# Tuning a nanobody against an iron-only hydrogenase system regulator

A lone isoleucine sits among charged and polar side chains on a helical face of the target, an iron-only hydrogenase system regulator from Bacteroidota. This face and the neighbouring strands form the site for a nanobody binder. Every structure and binding outcome here is a computational prediction, and none comes from an assay.

Target sequence: MKRRILGISVSNQRKVAEKVQKILTTYGCSIRTRLGLNETDDDTESGGLILLELIGDENEWIRLESELSAIEHTELKRMDFSS

Starting nanobody: EVQLVESGGGVVQPGGSLRLSCAASGFTDDNRAMLWYRQAAGIERELIASIADDGSTYYVDSVKGRFTISRDNSENTMYLQMNSLRAEDTGLYYCAKLGLLPDPESPITEILGMVWGQGTLVTVSS

The predicted pose of the binder on its target:
Amino acid sequence: MKRRILGISVSNQRKVAEKVQKILTTYGCSIRTRLGLNETDDDTESGGLILLELIGDENEWIRLESELSAIEHTELKRMDFSS
Amino acid sequence: EVQLVESGGGVVQPGGSLRLSCAASGFTDDNRAMLWYRQAAGIERELIASIADDGSTYYVDSVKGRFTISRDNSENTMYLQMNSLRAEDTGLYYCAKLGLLPDPESPITEILGMVWGQGTLVTVSS
Repeated sequence: MKRRILGISVSNQRKVAEKVQKILTTYGCSIRTRLGLNETDDDTESGGLILLELIGDENEWIRLESELSAIEHTELKRMDFSS
Repeated sequence: EVQLVESGGGVVQPGGSLRLSCAASGFTDDNRAMLWYRQAAGIERELIASIADDGSTYYVDSVKGRFTISRDNSENTMYLQMNSLRAEDTGLYYCAKLGLLPDPESPITEILGMVWGQGTLVTVSS
């Protein structure tokens, strides 16, 4: 079973947080674990990091990734583990 | 450097068939996942089919049973077989691929990004 971790680095949370949140909600059944890490106490004007542990099928993963990749002020990185 | 090239579009009557091709070149990563999008006039580009690295497929409801996505492992080429075409299938068809792209602002890192082809026009008219 493949395990995927997706990292989402956000450089301007004020502009994009709602778009990112909407996408994560849309694909919520594919996300087992969601971890949010902010750079400051006030997350509205700074960057942040979201880490996702994905479950389900790989085709849903690429659809989630494709929607996230279209959002400005975000960078995506992906780690795959085979087990 | 990285490039996606679509072909196979054209004019066809309702009920007809077309086969689209998308050739990928210049990608340095092993991931083979690829996607087809469609853009009709006045509508935003929409995902219609995708094939993951493991070969699993997805289709939106409007094309299920009529369209088949496939891939040739040896040539980095993806296909979309479109059957039973309808007038509402008219539009510009794009292939897309997620790939690892250099970040010019941080040259020691790569980021996951979408690469698009130029599009191939499909017109379904009587």

Residues are numbered sequentially along each chain, not by an antibody scheme. Each mutant is built on and compared with the baseline, the best design so far. Its substitutions carry forward only if it outperforms that baseline.

## Mutant 1: A33D

A33D, in CDR1, outperforms the starting design in silico and becomes the baseline. Like alanine, the aspartate rests against the target's helical isoleucine, Ile62, which binder Leu35 now also reaches. The added packing may help, but Asp33 lies near the like charges of target Glu58 and Glu65, so the contacts do not fully explain the gain.

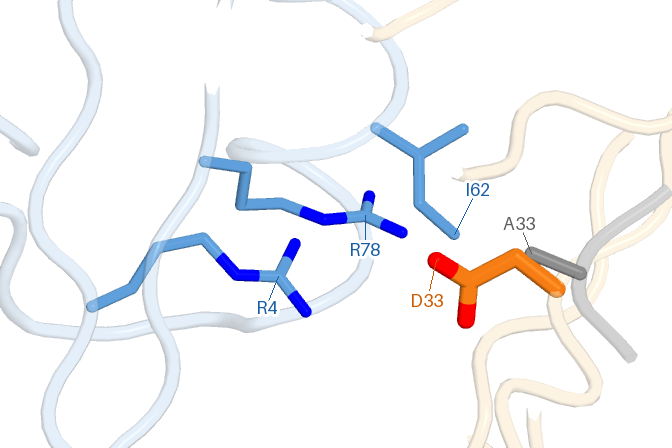
A33D, with the old side chain in gray, the new one in orange, and target Arg4, Ile62 and Arg78 in blue. The close-ups each come from a single predicted structure, whose polar contacts are dashed; the text goes by what most predictions agree on, which may be fewer bonds.

## Mutant 2: M114L

With M114L in CDR3, the mutant performs on a par with the baseline. Either side chain lies against target Ser66, suggesting that leucine can stand in for methionine, although binder Leu35 loses target Ile62. Met114 stays.

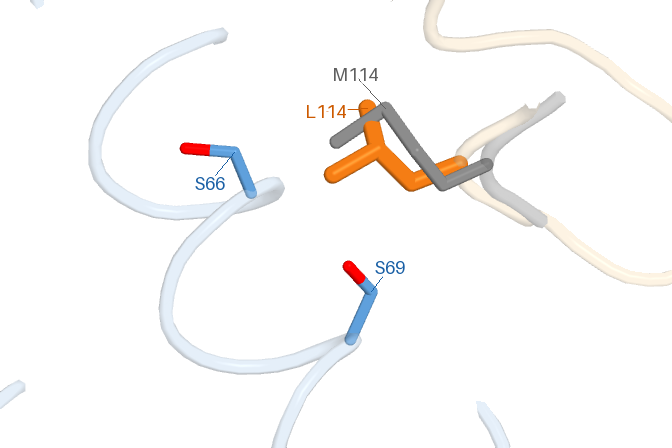
M114L beside target Ser66 and Ser69.

## Mutant 3: L112F

The CDR3 substitution L112F underperforms in silico. Phenylalanine keeps leucine's packing against target Glu65, Leu76 and Arg78 but loses the backbone hydrogen bond to Leu76. Contacts with target Ile62 and Glu75 also go, while binder Asp33 gains a salt bridge to target Arg78. The larger ring may seat the loop less well against the strand.

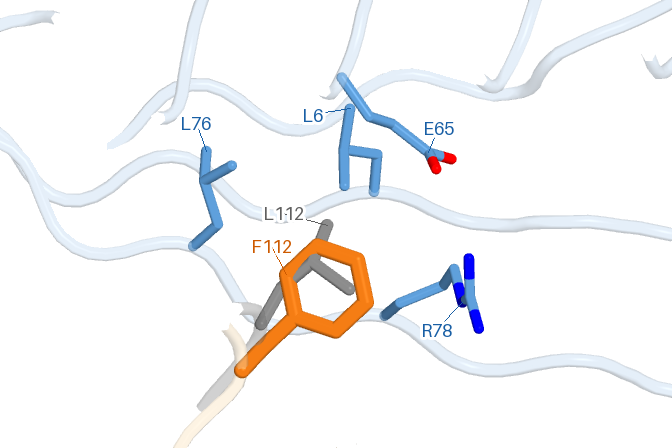
L112F among target Leu6, Glu65, Leu76 and Arg78.

## Mutant 4: D30S/G99R

Pairing CDR1 and CDR3 substitutions, D30S/G99R outperforms the baseline by a wide computed margin, and both carry forward. Binder Gly99 only grazes target Arg78, and Asp30, Ser30 and Arg99 make no consistent target contact.

The pose shifts, however. Binder Tyr37 hydrogen-bonds to target Glu67, binder Leu35 moves from target Ile62 to Ser66, and binder Asp33 escapes target Glu58 and Glu65. Reduced repulsion may contribute, but neither substitution can be credited alone.

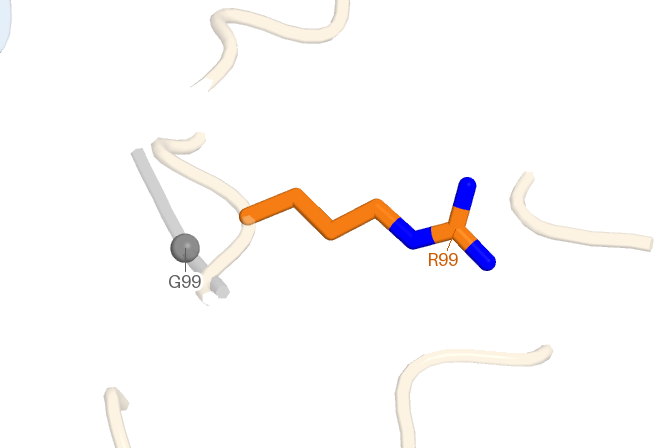
G99R, with the old binder laid onto the new pose and no target residue close enough to draw.

## Mutant 5: L112F

On the new baseline, L112F again underperforms. This time the backbone hydrogen bond to target Leu76 survives, and the ring adds target Leu6 to leucine's contacts. Losing that bond therefore cannot explain both results; a poorer fit of the rigid ring could.

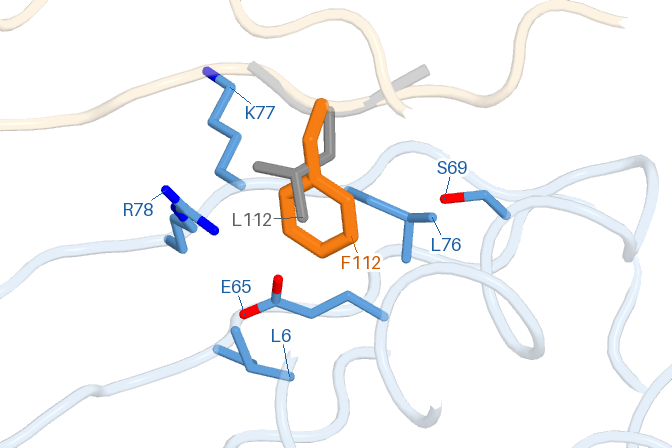
L112F with target Leu6, Glu65, Ser69 and Leu76 through Arg78.

## Mutant 6: N31S

N31S in CDR1 leaves predicted performance about unchanged. Asparagine only brushes target Ile62 and serine makes no lasting contact, so little seems to depend on this side chain.

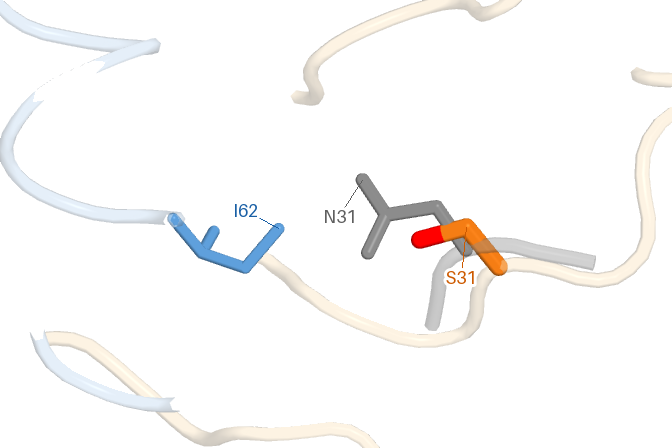
N31S near target Ile62.

## Mutant 7: S50G/T109A

The double mutant S50G/T109A, spanning CDR2 and CDR3, roughly matches the baseline. Glycine gives up a faint contact with target Arg63, while alanine trades threonine's packing against target Lys77 for glancing contacts with Arg78 and Met79. Neither original side chain appears essential in this pose.

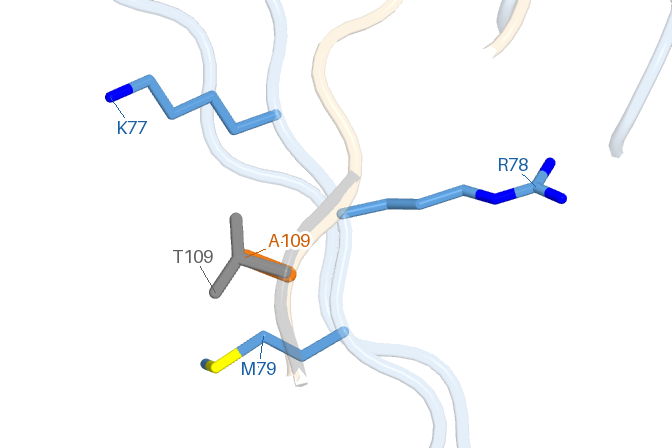
T109A alongside target Lys77, Arg78 and Met79.

## Mutant 8: L112Y

L112Y underperforms the baseline in silico. Tyrosine retains leucine's contacts, reaches target Leu6 and hydrogen-bonds to target Glu65, while binder Glu105 gains a salt bridge to target Lys77. These additions do not explain the decline, which may reflect the cost of accommodating an aromatic ring.

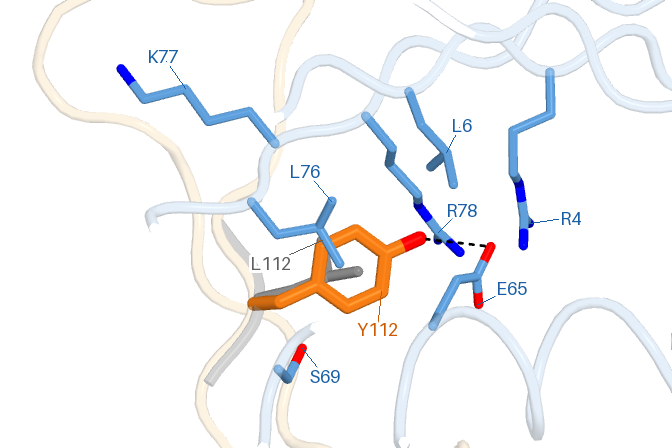
L112Y amid target residues including Leu6, Glu65, Leu76 and Lys77.

## Mutant 9: A52Q/L112W

Combining CDR2 and CDR3 changes in A52Q/L112W gives a mutant that underperforms severely. In the baseline, binder Ala52 sits against target Asn59, and binder Leu112 bridges the target's helix and strand. The mutant cannot be placed reliably, so its contacts are unknown. Added bulk at either position could be responsible.

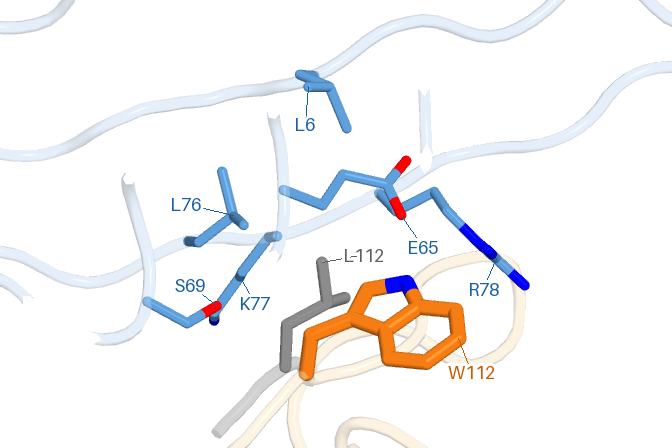
L112W shown with target Leu6, Glu65, Ser69 and Leu76 through Arg78.

## Mutant 10: L98F

In CDR3, L98F underperforms in silico. Leucine touches target Glu65, whereas phenylalanine also covers Ile62 and Ser66. New polar contacts form elsewhere, but the binder's framework loses its packing against target Glu67 and the salt bridge from its Glu44 to target Lys19. The ring may gain local contact at the framework's expense.

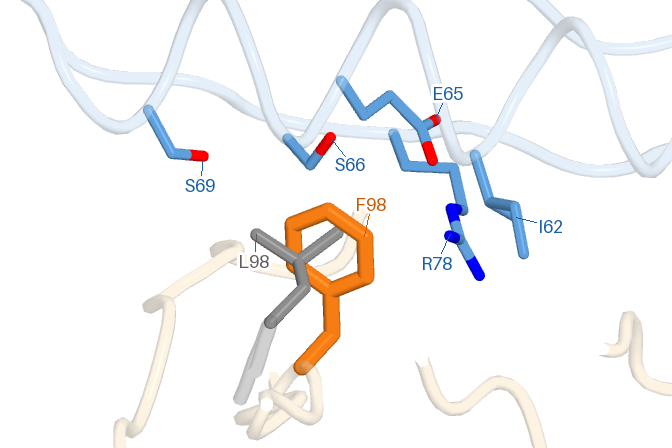
L98F facing target Ile62, Glu65, Ser66, Ser69 and Arg78.

## Mutant 11: L112W

On its own, L112W underperforms by a large margin. Tryptophan keeps the backbone bond to target Leu76, hydrogen-bonds to Glu65, and exchanges Lys77 for Ser66 and Ser69. Meanwhile, binder Met114 loses target Ser69 and binder Leu47 loses target Glu67. The largest ring plausibly crowds its neighbours off the helix.

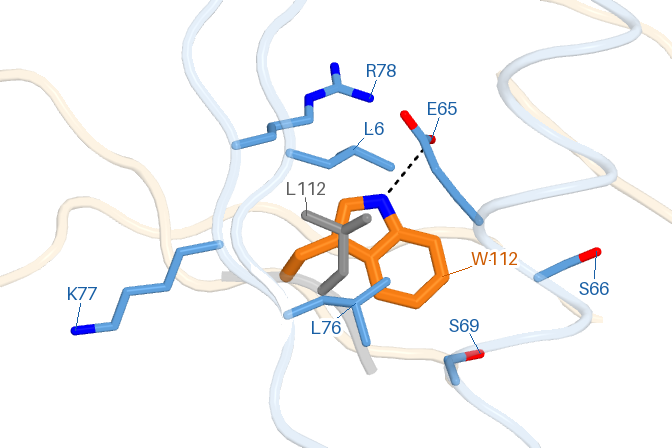
L112W surrounded by target residues including Glu65, Ser66, Ser69 and Leu76.

## Mutant 12: L98E/E110D

L98E/E110D, both in CDR3, sharply underperforms the baseline, and no dependable pose emerges. A glutamate replacing Leu98 could repel target Glu65. Shortening binder Glu110 could disturb its salt bridge and backbone pairing with target Arg78. These possible effects cannot be separated.

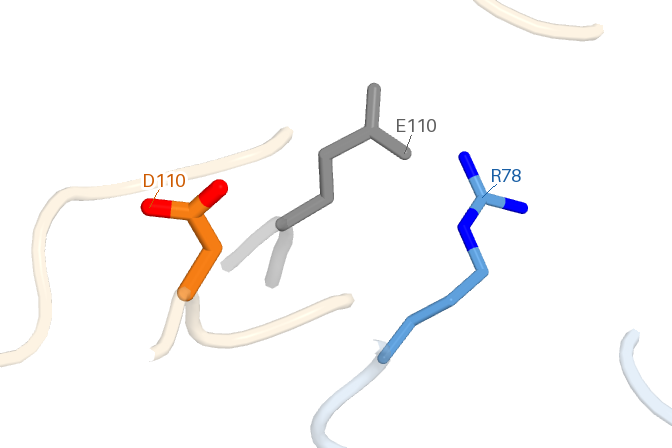
E110D shown with target Arg78.

## Mutant 13: Y58D

The CDR2 mutant Y58D underperforms heavily in silico. Tyrosine lies against target Arg63, whereas the mutant yields no trustworthy binding geometry. Although aspartate could in principle pair with arginine, the result suggests that a broad ring matters more here than an opposite charge.

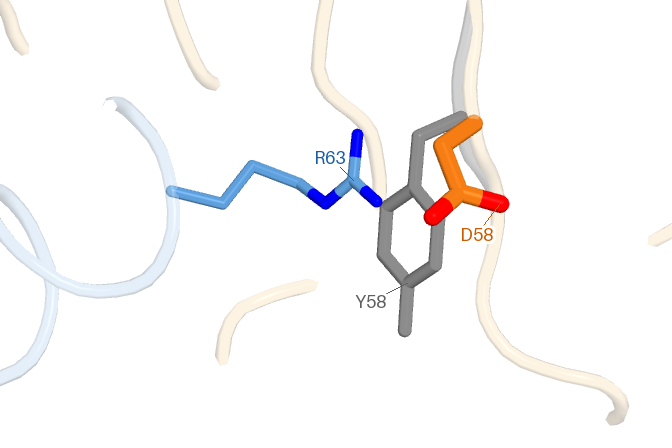
Y58D near target Arg63, with the mutant laid onto the earlier design's pose.

## Mutant 14: L35N/L98S

With L35N/L98S in CDR1 and CDR3, the design underperforms. Asparagine only skims target Ser66, where leucine packs, and serine swaps packing against target Glu65 for a hydrogen bond to Ser69. CDR3 gains some strand contacts, but the salt bridge to target Lys19 disappears. Lost hydrophobic surface at either position may be the cause.

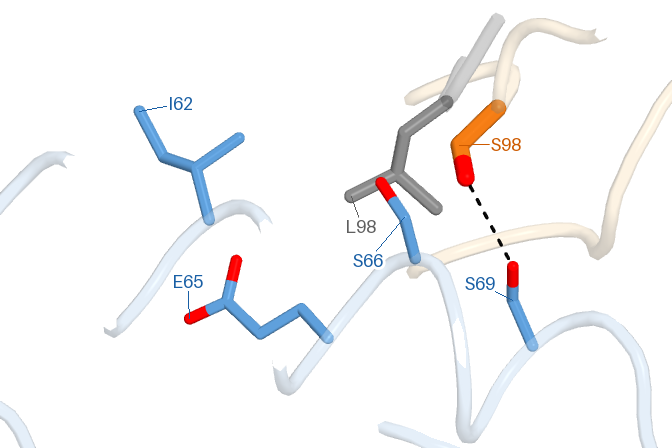
L98S opposite target Ile62, Glu65, Ser66 and Ser69.

## Mutant 15: Y58W

Y58W comes out about level with the baseline. Tryptophan rests on target Arg63 as tyrosine does, consistent with either aromatic face suiting arginine's long chain and flat charged tip. Tyr58 is retained.

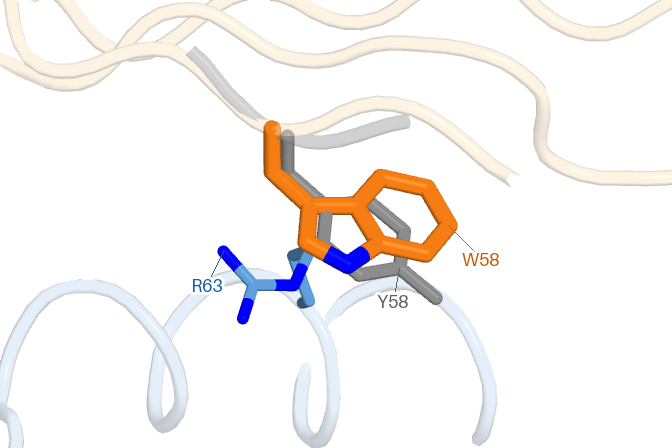
Y58W next to target Arg63.

## Mutant 16: M114Y

In silico, M114Y greatly underperforms. Methionine spans target Ser66 and Ser69, but tyrosine keeps only Ser66. The pose shifts, gaining CDR2 contacts with target Glu58 and Asn59 while shedding contacts with Lys19, Glu67 and Lys77. Since leucine is tolerated on an earlier baseline, the ring's size or rigidity may be the problem.

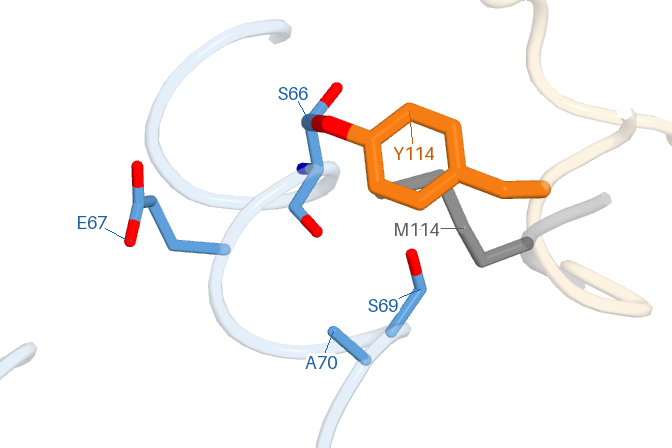
M114Y beside target Ser66, Glu67, Ser69 and Ala70.

## Mutant 17: I111L

The CDR3 substitution I111L makes little computed difference. Both isomers lean on target Lys77, and a new salt bridge from binder Glu105 to that lysine brings no clear benefit. Ile111 stays.

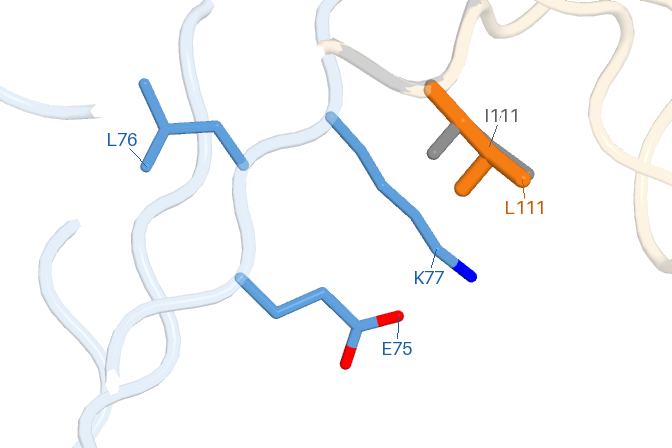
I111L along target Glu75, Leu76 and Lys77.

## Mutant 18: P107G

P107G, in CDR3, outperforms the baseline in silico and is kept. Proline has no persistent target contact, and glycine only brushes target Arg78 and Met79. The pose shifts: binder Ser50 hydrogen-bonds to target Asn59 and binder Ala52 meets target Glu58, while binder Leu35 and Tyr37 release target Ser66 and Glu67. Glycine's backbone freedom may let the loop settle more comfortably along the strand.

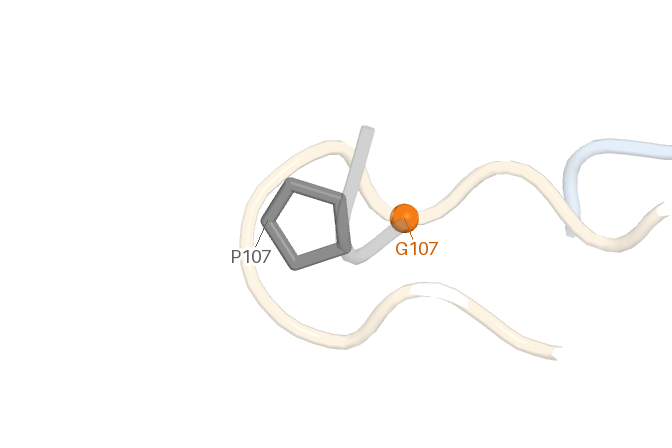
P107G, with no target residue near enough to draw.

## What this target wants from a binder

The best design overall is mutant 18, carrying D30S/A33D/G99R/P107G. It far outperforms the start in silico, and its interface is predicted with confidence.

Final nanobody: EVQLVESGGGVVQPGGSLRLSCAASGFTDSNRDMLWYRQAAGIERELIASIADDGSTYYVDSVKGRFTISRDNSENTMYLQMNSLRAEDTGLYYCAKLRLLPDPESGITEILGMVWGQGTLVTVSS

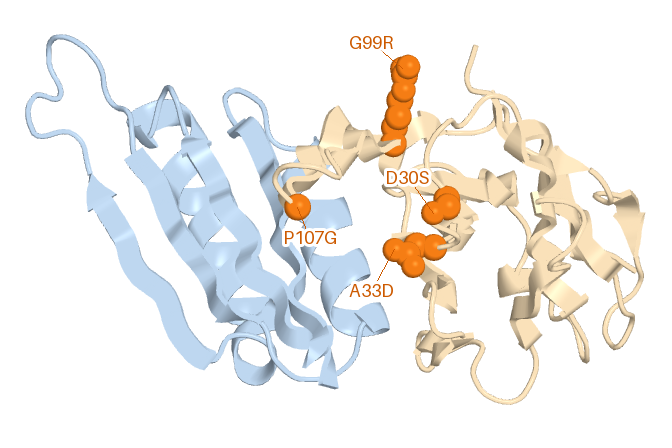
The final complex, with the target in pale blue, the binder in pale orange and the side chains that differ from the start as orange spheres.

On the helix, the predictions favor an aromatic residue at binder position 58 against target Arg63, and an aliphatic one at 114 against target Ser66. In the final model, binder Asp33 covers target Ile62, while the small binder residues Ser50, Ala52 and Ser56 gather around target Asn59.

Along the strand, the models favor backbone pairing flanked by aliphatic packing. Binder Thr109 pairs with target Arg78, and binder Ile111 takes over from Leu112 in pairing with target Leu76. Binder Leu100 and Ile108 supply further packing.

The predictions also favor glycine at binder position 107, Ser30 together with Arg99, and keeping leucine at 98 and 112. On the baselines tested, they disfavor aromatic rings at 98, 112 and 114, aspartate at 58, and the double substitutions that make 98 polar. Extra contacts alone are a poor guide to predicted affinity here, since gains can come from residues that hardly meet the target.